Researcher: The target is capsid protein p24 of Orgyia pseudotsugata multicapsid polyhedrosis virus: MANADSLDARAFSYAPDASFEVIIITNAPNDHDGYLELNAAARLLAPFQKNISALWTSAAPSHKLVRNNKNYLHVFGLFKYLQNYNFNAKPHPPEYYTVKSVICDLIAGAQGKTFDPLCEIKTQLCAIQESLNEAIVTLNSHATAEPAPGAPCDARELVETLHSEYSQKLTFATDTILDNVKSIKDLVCLNK

The starting design is a 94-residue minibinder: SEEYERYKRQNPELAKILKLLIRLGQYVQRAKRAARRGDDRAIIRNLNQGVIIAQEAARRLAKIDEPAIRDVHRTVMEIIDAMIEVIEMAEAQQ

The two are predicted to dock like this:
């Protein structure tokens, strides 16, 4: 039973030099937890981030997996490095599209599957909805339970943070949809 | 505060936009599967529905006067243009 974990590791390959070691844990049909090996995560994120050596130490405990003396990061632990990227920048570097593909495949639990290629969008939109709900609860508590000193500035900062998060997630979602439409264009060209 | 009242008014609109983008993604997914099997009629049918959904999302996004949302609106307009181009390519192959 215990050694089956070493057989669970596999590689997701996107190009000759873009191969990433992953572990996929399937909890139920359509309920997967995808983990990326730490050095692979560092290689994937290197074009976007300033302090790759802190990936493991800054990760939430719920995003960490240790197996066979290797460290793995849950796909949700990668999102904060995409949230720091300017999603409104255009054009995006090619590595950005590699990251989006890896994230989609980790969420789906398989590379190159075709039955849920937009699950990344669903996940991001659900995350926005959760953030909206939390903000409403926080603002209502601020109006009734408090304020601590500086409360008006805290409420403004919360609203500004939520607007930034919405913009970033909406940008990511719409860029992903656009990429998929361009893929359809390519398929139409190749098929006929 | 005034920012809180503005946020409360925008929250239902953002929720509608998010749902429209999910539906758009579903039509794009269906069109992508149709493209893989060479079914031009299904590509056209699903992307025509996608254009309708994306136009509604663009209309709602235009109501939100924020710089970053204007960039999202522009991307949705690019999606519409791209879907129309694919529809025209698929129609030319029939």
């Amino acid at each position: 039973m215990a050694n089956a974990d070493s057989l669970d590791a596999r590689a997701f390959s996107y190009a000759p030099d873009a191969s990433f070691e992953v572990i996929i844990i399937t909890n139920a049909p359509n309920d997967h937890d995808g983990y990326l090996e730490l050095n692979a995560a560092a290689r994937l994120l290197a074009p976007f981030q300033k302090n790759i050596s802190a990936l493991w130490t800054s990760a939430a405990p719920s995003h960490k997996l240790v197996r066979n003396n290797k460290n793995y990061l849950h796909v949700f632990g990668l999102f904060k490095y995409l949230q720091n990227y300017n999603f409104n920048a255009k054009p995006h570097p090619p590595e950005y599209y590699t990251v989006k593909s890896v994230i989609c495949d980790l969420i789906a639990g398989a590379q190159g599957k075709t039955f849920d290629p937009l699950c990344e969008i669903k996940t991001q939109l659900c995350a926005i909805q959760e953030s909206l709900n939390e903000a409403i609860v926080t603002l209502n508590s601020h109006a009734t339970a408090e304020p601590a000193p500086g409360a008006p500035c805290d409420a403004r900062e919360l609203v500004e943070t939520l607007h930034s998060e919405y913009s970033q997630k909406l940008t990511f979602a719409t860029d992903t949809i656009l990429d998929n439409v361009k893929s359809i264009k390519d398929l139409v060209c190749l098929n006929k | 505060s005034e920012e809180y009242e503005r946020y409360k008014r925008q929250n239902p609109e953002l929720a509608k936009i998010l749902k429209l983008l999910i539906r758009l993604g579903q039509y794009v997914q269906r069109a992508k599967r149709a493209a893989r099997r060479g079914d031009d009629r299904a590509i056209i049918r699903n992307l025509n529905q996608g254009v309708i959904i994306a136009q509604e999302a663009a209309r709602r996004l235009a109501k939100i006067d924020e710089p970053a949302i204007r960039d999202v609106h522009r991307t949705v307009m690019e999606i519409i243009d791209a879907m129309i181009e694919v529809i025209e390519m698929a129609e030319a192959q029939q």

Where does it sit?

Modeller: Its helices 1 and 3 lie along a helical stretch of the target from Arg156 to Asn191, and helix 1 also reaches Leu125 and Leu132. Residues numbered above 100 are the target's; the rest are the binder's unless I say otherwise. All structures and outcomes here are computed predictions, untested by experiment.

Researcher: Would G38W with V72Y disrupt binding?

Modeller: Yes, predicted binding weakens, so the starting design remains the current lead. Val72 rests against Leu170; tyrosine adds hydrogen bonds to Ser167 and Thr171, while Trp38, in a loop, meets Asn191. But the binder shifts and Leu18 loses Ile128 and Leu170, suggesting that the added bulk costs hydrophobic packing elsewhere.

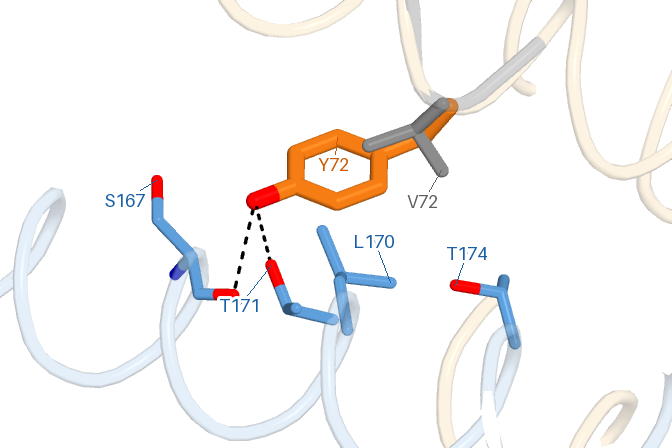
V72Y by target Ser167, Leu170, Thr171 and Thr174, with the old side chain gray, the new orange and target residues blue. Only one of the repeated predictions is pictured each time, with dashes for its possible hydrogen bonds; the discussion ignores those that don't recur across predictions.

Researcher: With Q10G, L14F and E85Y, would the binder hold more firmly?

Modeller: No, far less firmly in the prediction, with no reliable placement to interpret. Glycine may destabilize helix 1, phenylalanine may crowd Tyr166, and tyrosine cannot keep Glu85's salt bridge to Lys185, but their effects are inseparable.

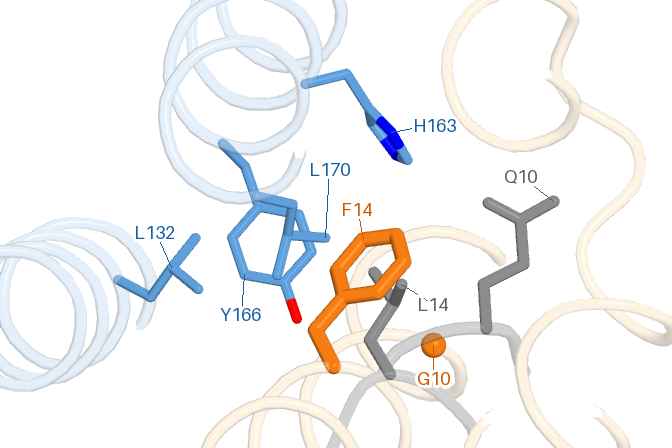
L14F and Q10G by target Leu132, His163, Tyr166 and Leu170.

Researcher: What's the verdict on L14M with I22P?

Modeller: Favorable: stronger predicted binding, and this mutant becomes the current lead. In helix 1, flexible Met14 keeps leucine's contact with Tyr166 and adds Leu132 and Leu170. Pro22 keeps Leu125 and adds Lys122, although proline usually strains a helix. Broader packing from either substitution may explain the gain.

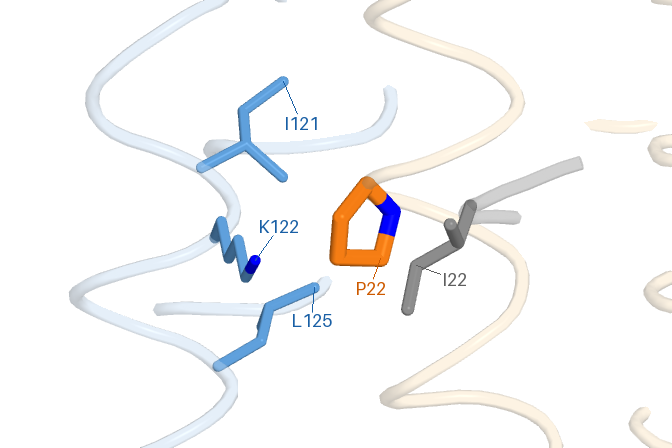
I22P by target Ile121, Lys122 and Leu125.

Researcher: Does R6M with Y7K outperform the current lead?

Modeller: It does in the model, and takes its place. Tyr7 lay against Val159; Lys7 lies against His163, while Tyr4 moves onto Arg156 and Val159, and Gln10 hydrogen-bonds to His163. Position 6 has no lasting contact either way. The start of helix 1 may simply seat better.

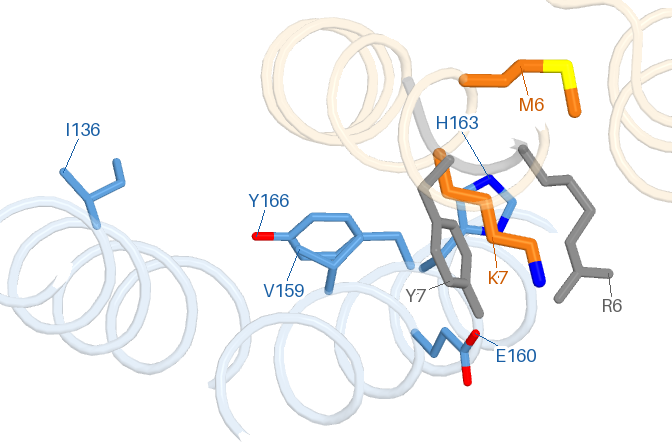
Y7K and R6M with target Val159, Glu160 and His163.

Researcher: Where does P22D with V28F land?

Modeller: Far below the current lead in predicted binding. Residue 22 trades Lys122 and Leu125 for Leu132, putting a charge against a hydrophobic side chain. Phe28 reaches Ile128, Ile177 and Ile184 but leaves Asn180, which also loses its hydrogen bond from Lys32. Either charge or bulk could be responsible.

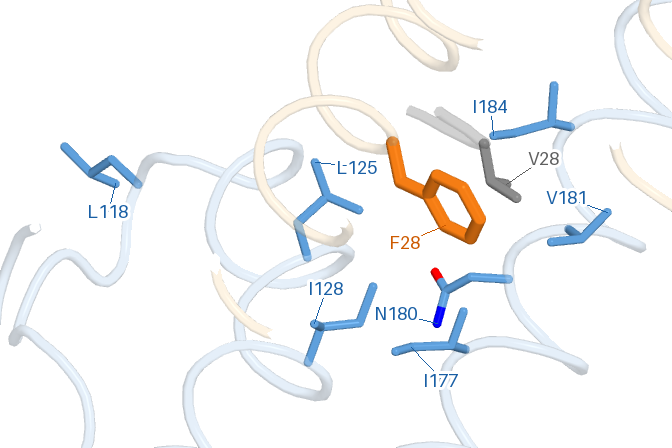
V28F by target Ile128, Ile177, Asn180, Val181 and Ile184.

Researcher: How would you classify N11Y, K19T and D39I for affinity?

Modeller: Neutral as modelled, so they are not kept. Tyr11 gives up asparagine's hydrogen bond to the Val159 backbone but gains Leu132, Ile136 and Leu139, perhaps an even trade. Position 19 still only grazes Gln129, and 39 stays unengaged.

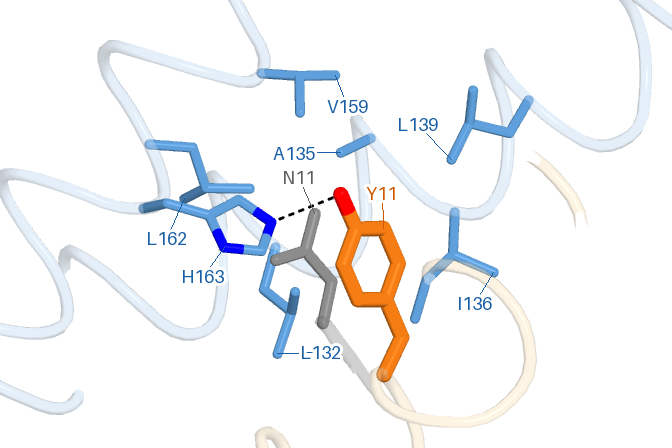
N11Y by target Leu132, Ile136, Leu139 and His163.

Researcher: Would V28W, R33Y and V72S disrupt binding?

Modeller: Yes, it is predicted to suffer. Trp28 adds Pro117 and Ile177, but the binder shifts, and Ser72 retains Leu170 without valine's Thr171 and Thr174. Tyr33 finds no stable partner. Crowding at 28 or lost packing at 72 are plausible causes.

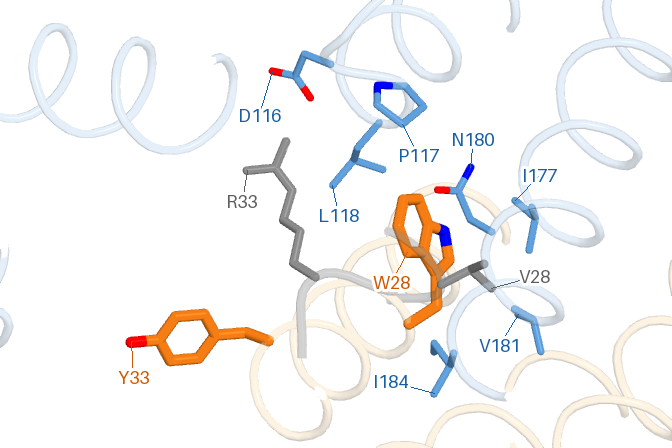
V28W and R33Y with target Pro117, Ile177, Asn180 and Val181.

Researcher: Would D40N, A82L and V86I give a firmer hold?

Modeller: Yes, slightly firmer by prediction, making this the current lead. In helix 3, Leu82 adds Lys182 to alanine's Val181 contact, and Ile86 extends beyond Lys185 to Val181 and Ile184. The larger aliphatic side chains probably fill space better, while position 40 stays off the interface.

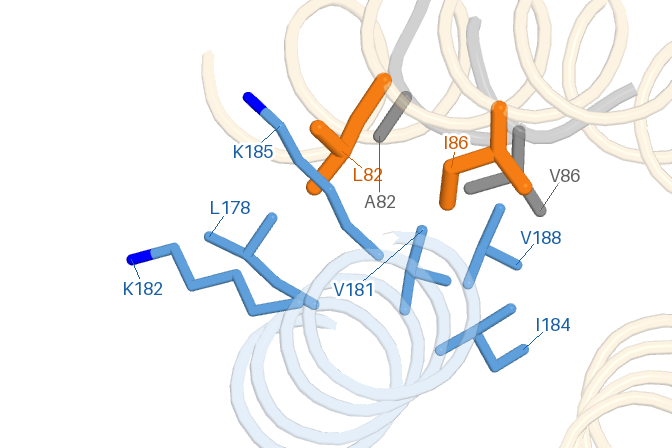
V86I and A82L by target Val181, Lys182, Ile184 and Lys185.

Researcher: What's the verdict on Q10N with T75N?

Modeller: No real change in predicted binding, so the current lead stays. The shorter Asn10 loses its hydrogen bond to His163, though Glu66 gains one there. Asn75 swaps packing against Thr174 and Leu178 for a hydrogen bond to Asp175, which may compensate.

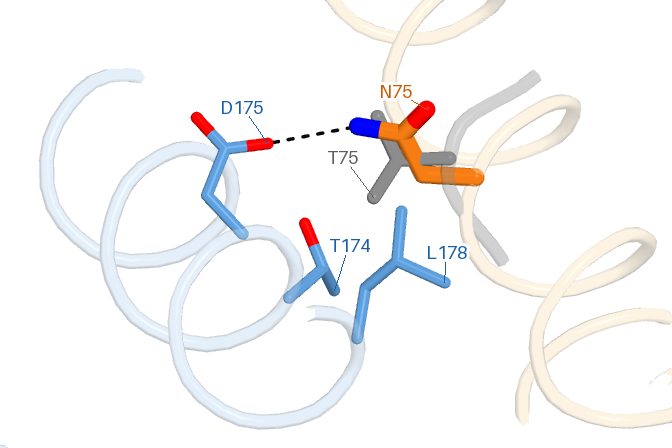
T75N by target Thr174, Asp175 and Leu178.

Researcher: Does N11V with P22I outperform the current lead?

Modeller: No, computed performance is on par. Val11 loses the hydrogen bond to Val159 but preserves packing against Leu162, His163 and Tyr166. Ile22 keeps Leu125 and adds Ile121, so proline looks dispensable.

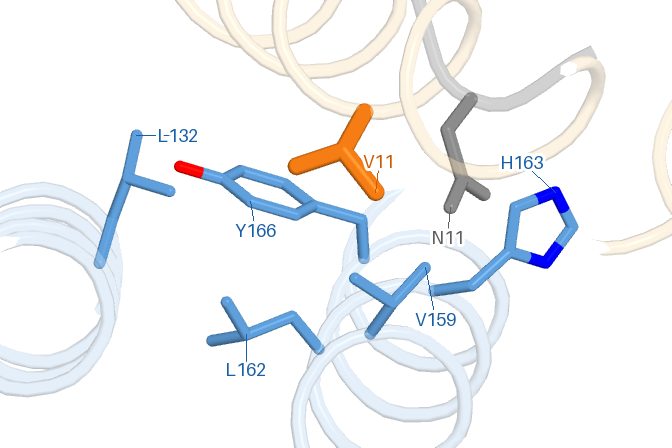
N11V by target Val159, Leu162, His163 and Tyr166.

Researcher: Where does the K8L, A68T and Q93V mutant land?

Modeller: Level with the current lead, as predicted. Leu8 engages Asn140 and Val159, where lysine hardly reached the target, and Thr68 only brushes it. Val93 replaces a hydrogen bond to the Val188 backbone with packing against Lys192. Gains and losses seem to cancel.

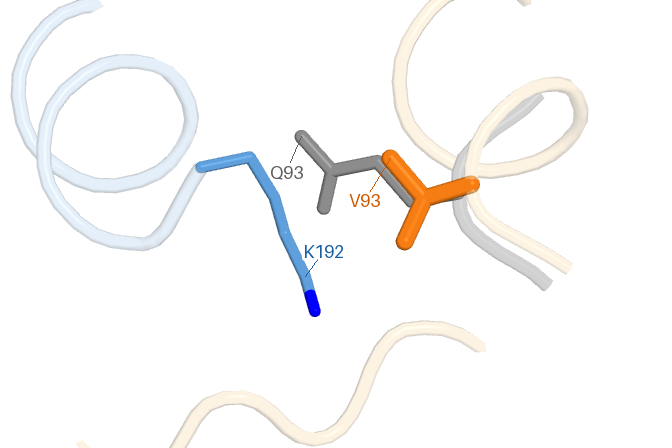
Q93V by target Lys192.

Researcher: How do you classify M14Y, G38T and I79F?

Modeller: Strongly affinity-reducing in the model, which finds no dependable arrangement. Met14 had nestled among His163, Tyr166, Ser167 and Leu170, and Ile79 against Ile177 and Leu178. Rigid rings may not fit there, and replacing Gly38 may strain its loop.

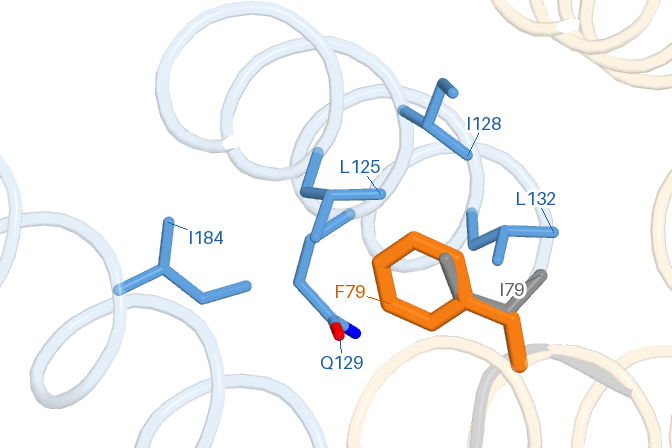
I79F, old binder overlaid on the new pose, with target Leu125, Ile128, Leu132 and Ile184.

Researcher: Would Y4F with L24Y disrupt binding?

Modeller: Yes, weaker binding is expected. Phe4 still meets Arg156 and Val159, and Tyr24 still meets Ile177, so their own contacts don't explain it. Nearby Leu21 loses Thr174 and Ile177, possibly displaced by the larger ring.

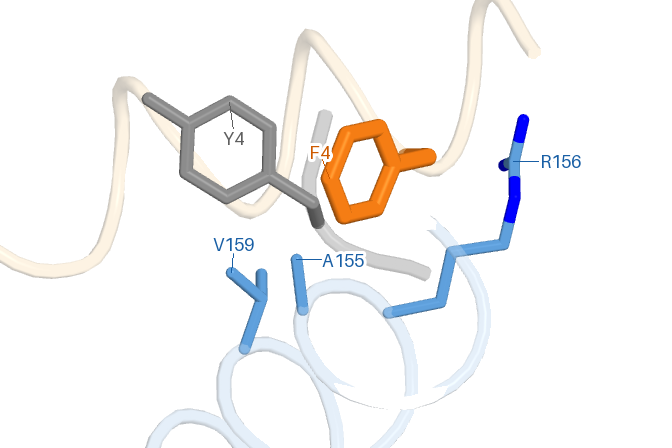
Y4F by target Ala155, Arg156 and Val159.

Researcher: Would M14L with Q29M hold more firmly?

Modeller: No, about as firmly in the prediction. Leu14 keeps methionine's partners except Ser167. Met29 loses glutamine's hydrogen bond to Asp116 but retains Leu118 and adds Asn180, perhaps offsetting that.

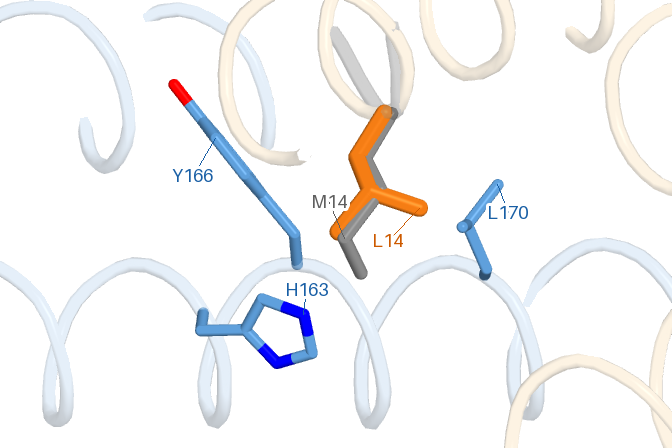
M14L by target His163, Tyr166 and Leu170.

Researcher: What's the verdict on M14L with A68P?

Modeller: Indifferent: modelled binding hardly moves. Leu14 lets go of Ser167 and Leu170 but holds His163 and Tyr166. Position 68, previously unengaged, just skims Ser167; lying early in helix 3 may make proline tolerable.

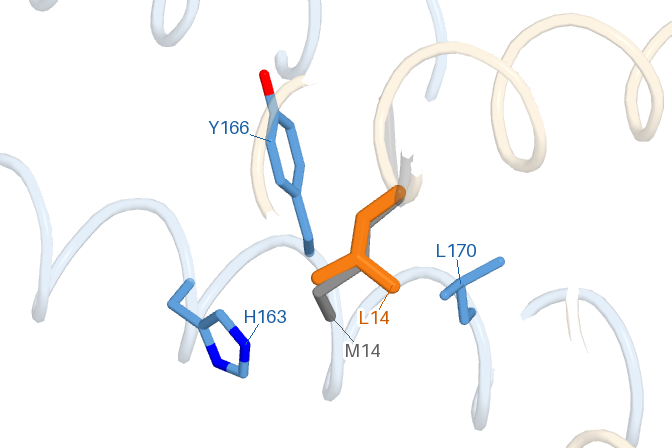
M14L with target His163, Tyr166 and Leu170.

Researcher: Do K8A, M14L and V72I together outperform the current lead?

Modeller: No, they are predicted to match it. Ala8 settles against Val159, and Leu14 again keeps most of methionine's packing. Ile72 loses Thr174 but retains Leu170 and Thr171, consistent with a conservative substitution.

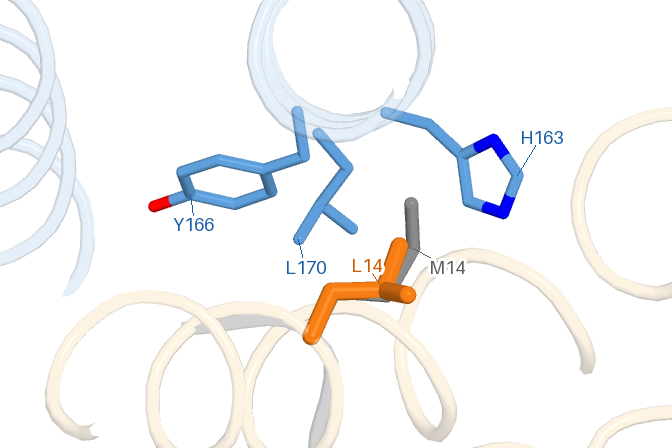
M14L beside target His163, Tyr166 and Leu170.

Researcher: Where does N11I with L24M land?

Modeller: On par, by prediction. Ile11 lacks asparagine's hydrogen bond but lies against Leu132, Val159 and His163. Met24 meets Ile177 as leucine did, suggesting that a flexible chain fits more easily than tyrosine.

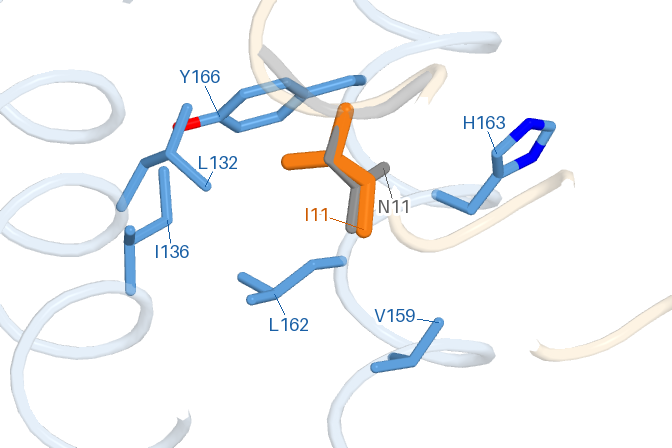
N11I by target Leu132, Val159 and His163.

Researcher: How would you classify L21F, E78Q and Q93I?

Modeller: Neutral for computed affinity. Phe21 keeps Thr174 and exchanges Ile177 for Leu170 and Ala173, so a ring apparently fits here. Gln78 draws back from Leu178, and Ile93 trades the Val188 hydrogen bond for contact with Lys192.

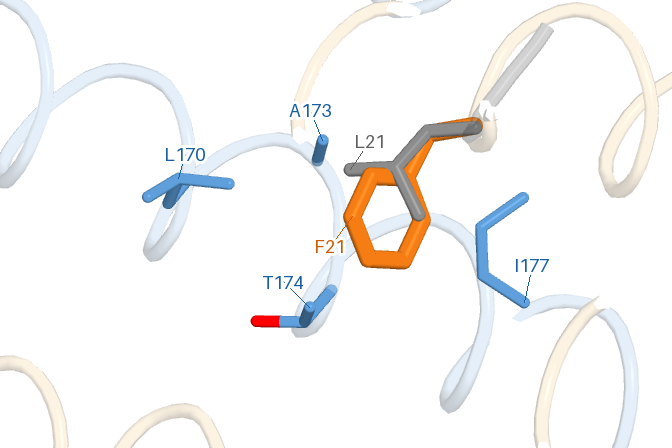
L21F by target Leu170, Ala173, Thr174 and Ile177.

Researcher: Would L82D with E85D disrupt binding?

Modeller: No, predicted binding looks undisturbed. Asp82 replaces leucine's packing against Val181 and Lys182 with salt bridges to Lys182 and Lys185, and Asp85 preserves the bridge to Lys185. Charge pairing seems to make up for lost packing.

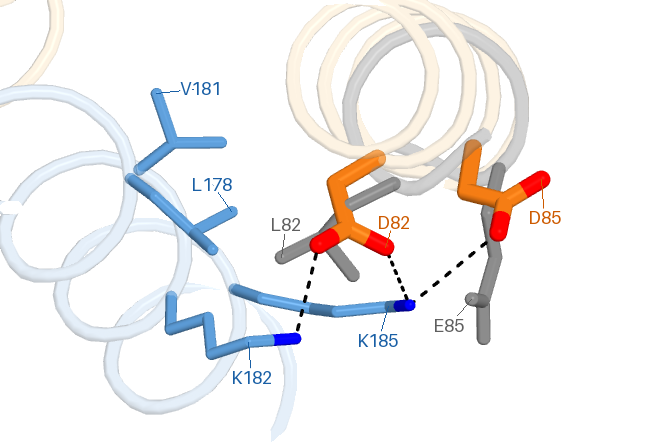
L82D and E85D by target Val181, Lys182 and Lys185.

Researcher: Which design is best overall?

Modeller: The one carrying R6M, Y7K, L14M, I22P, D40N, A82L and V86I. It is predicted to bind far better than the start, with a confidently modelled interface: SEEYEMKKRQNPEMAKILKLLPRLGQYVQRAKRAARRGDNRAIIRNLNQGVIIAQEAARRLAKIDEPAIRDVHRTVMEIIDLMIEIIEMAEAQQ

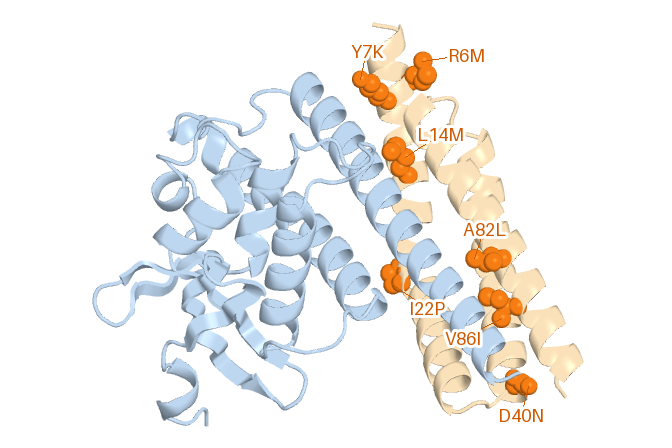
The final complex, target pale blue and binder pale orange, with side chains that differ from the start as orange spheres.

Researcher: What does this target want from a binder?

Modeller: The predictions favor a largely aliphatic face along the target helix. Methionine or leucine at 14, with Leu18, covers the area around Tyr166 and Leu170. Leu21, Leu24, Val28 and Ile79 follow Thr174 to Val181, valine or isoleucine at 72 meets Leu170, and Ile86 reaches Ile184.

Polar partners border that face: Lys32 for Asn180, an acid at 85 for Lys185, and Lys7 beside His163. Position 82 accepts leucine or aspartate, 22 accepts proline or isoleucine, and 11 and 93 tolerate hydrophobic replacements.

The predictions disfavor mutants with aromatics at 14, 24, 28, 72 or 79, aspartate at 22, serine at 72, or a replacement for Gly38. Each came with other substitutions, so individual blame is uncertain, but a side chain that gains contacts may still hurt if it unseats its neighbors.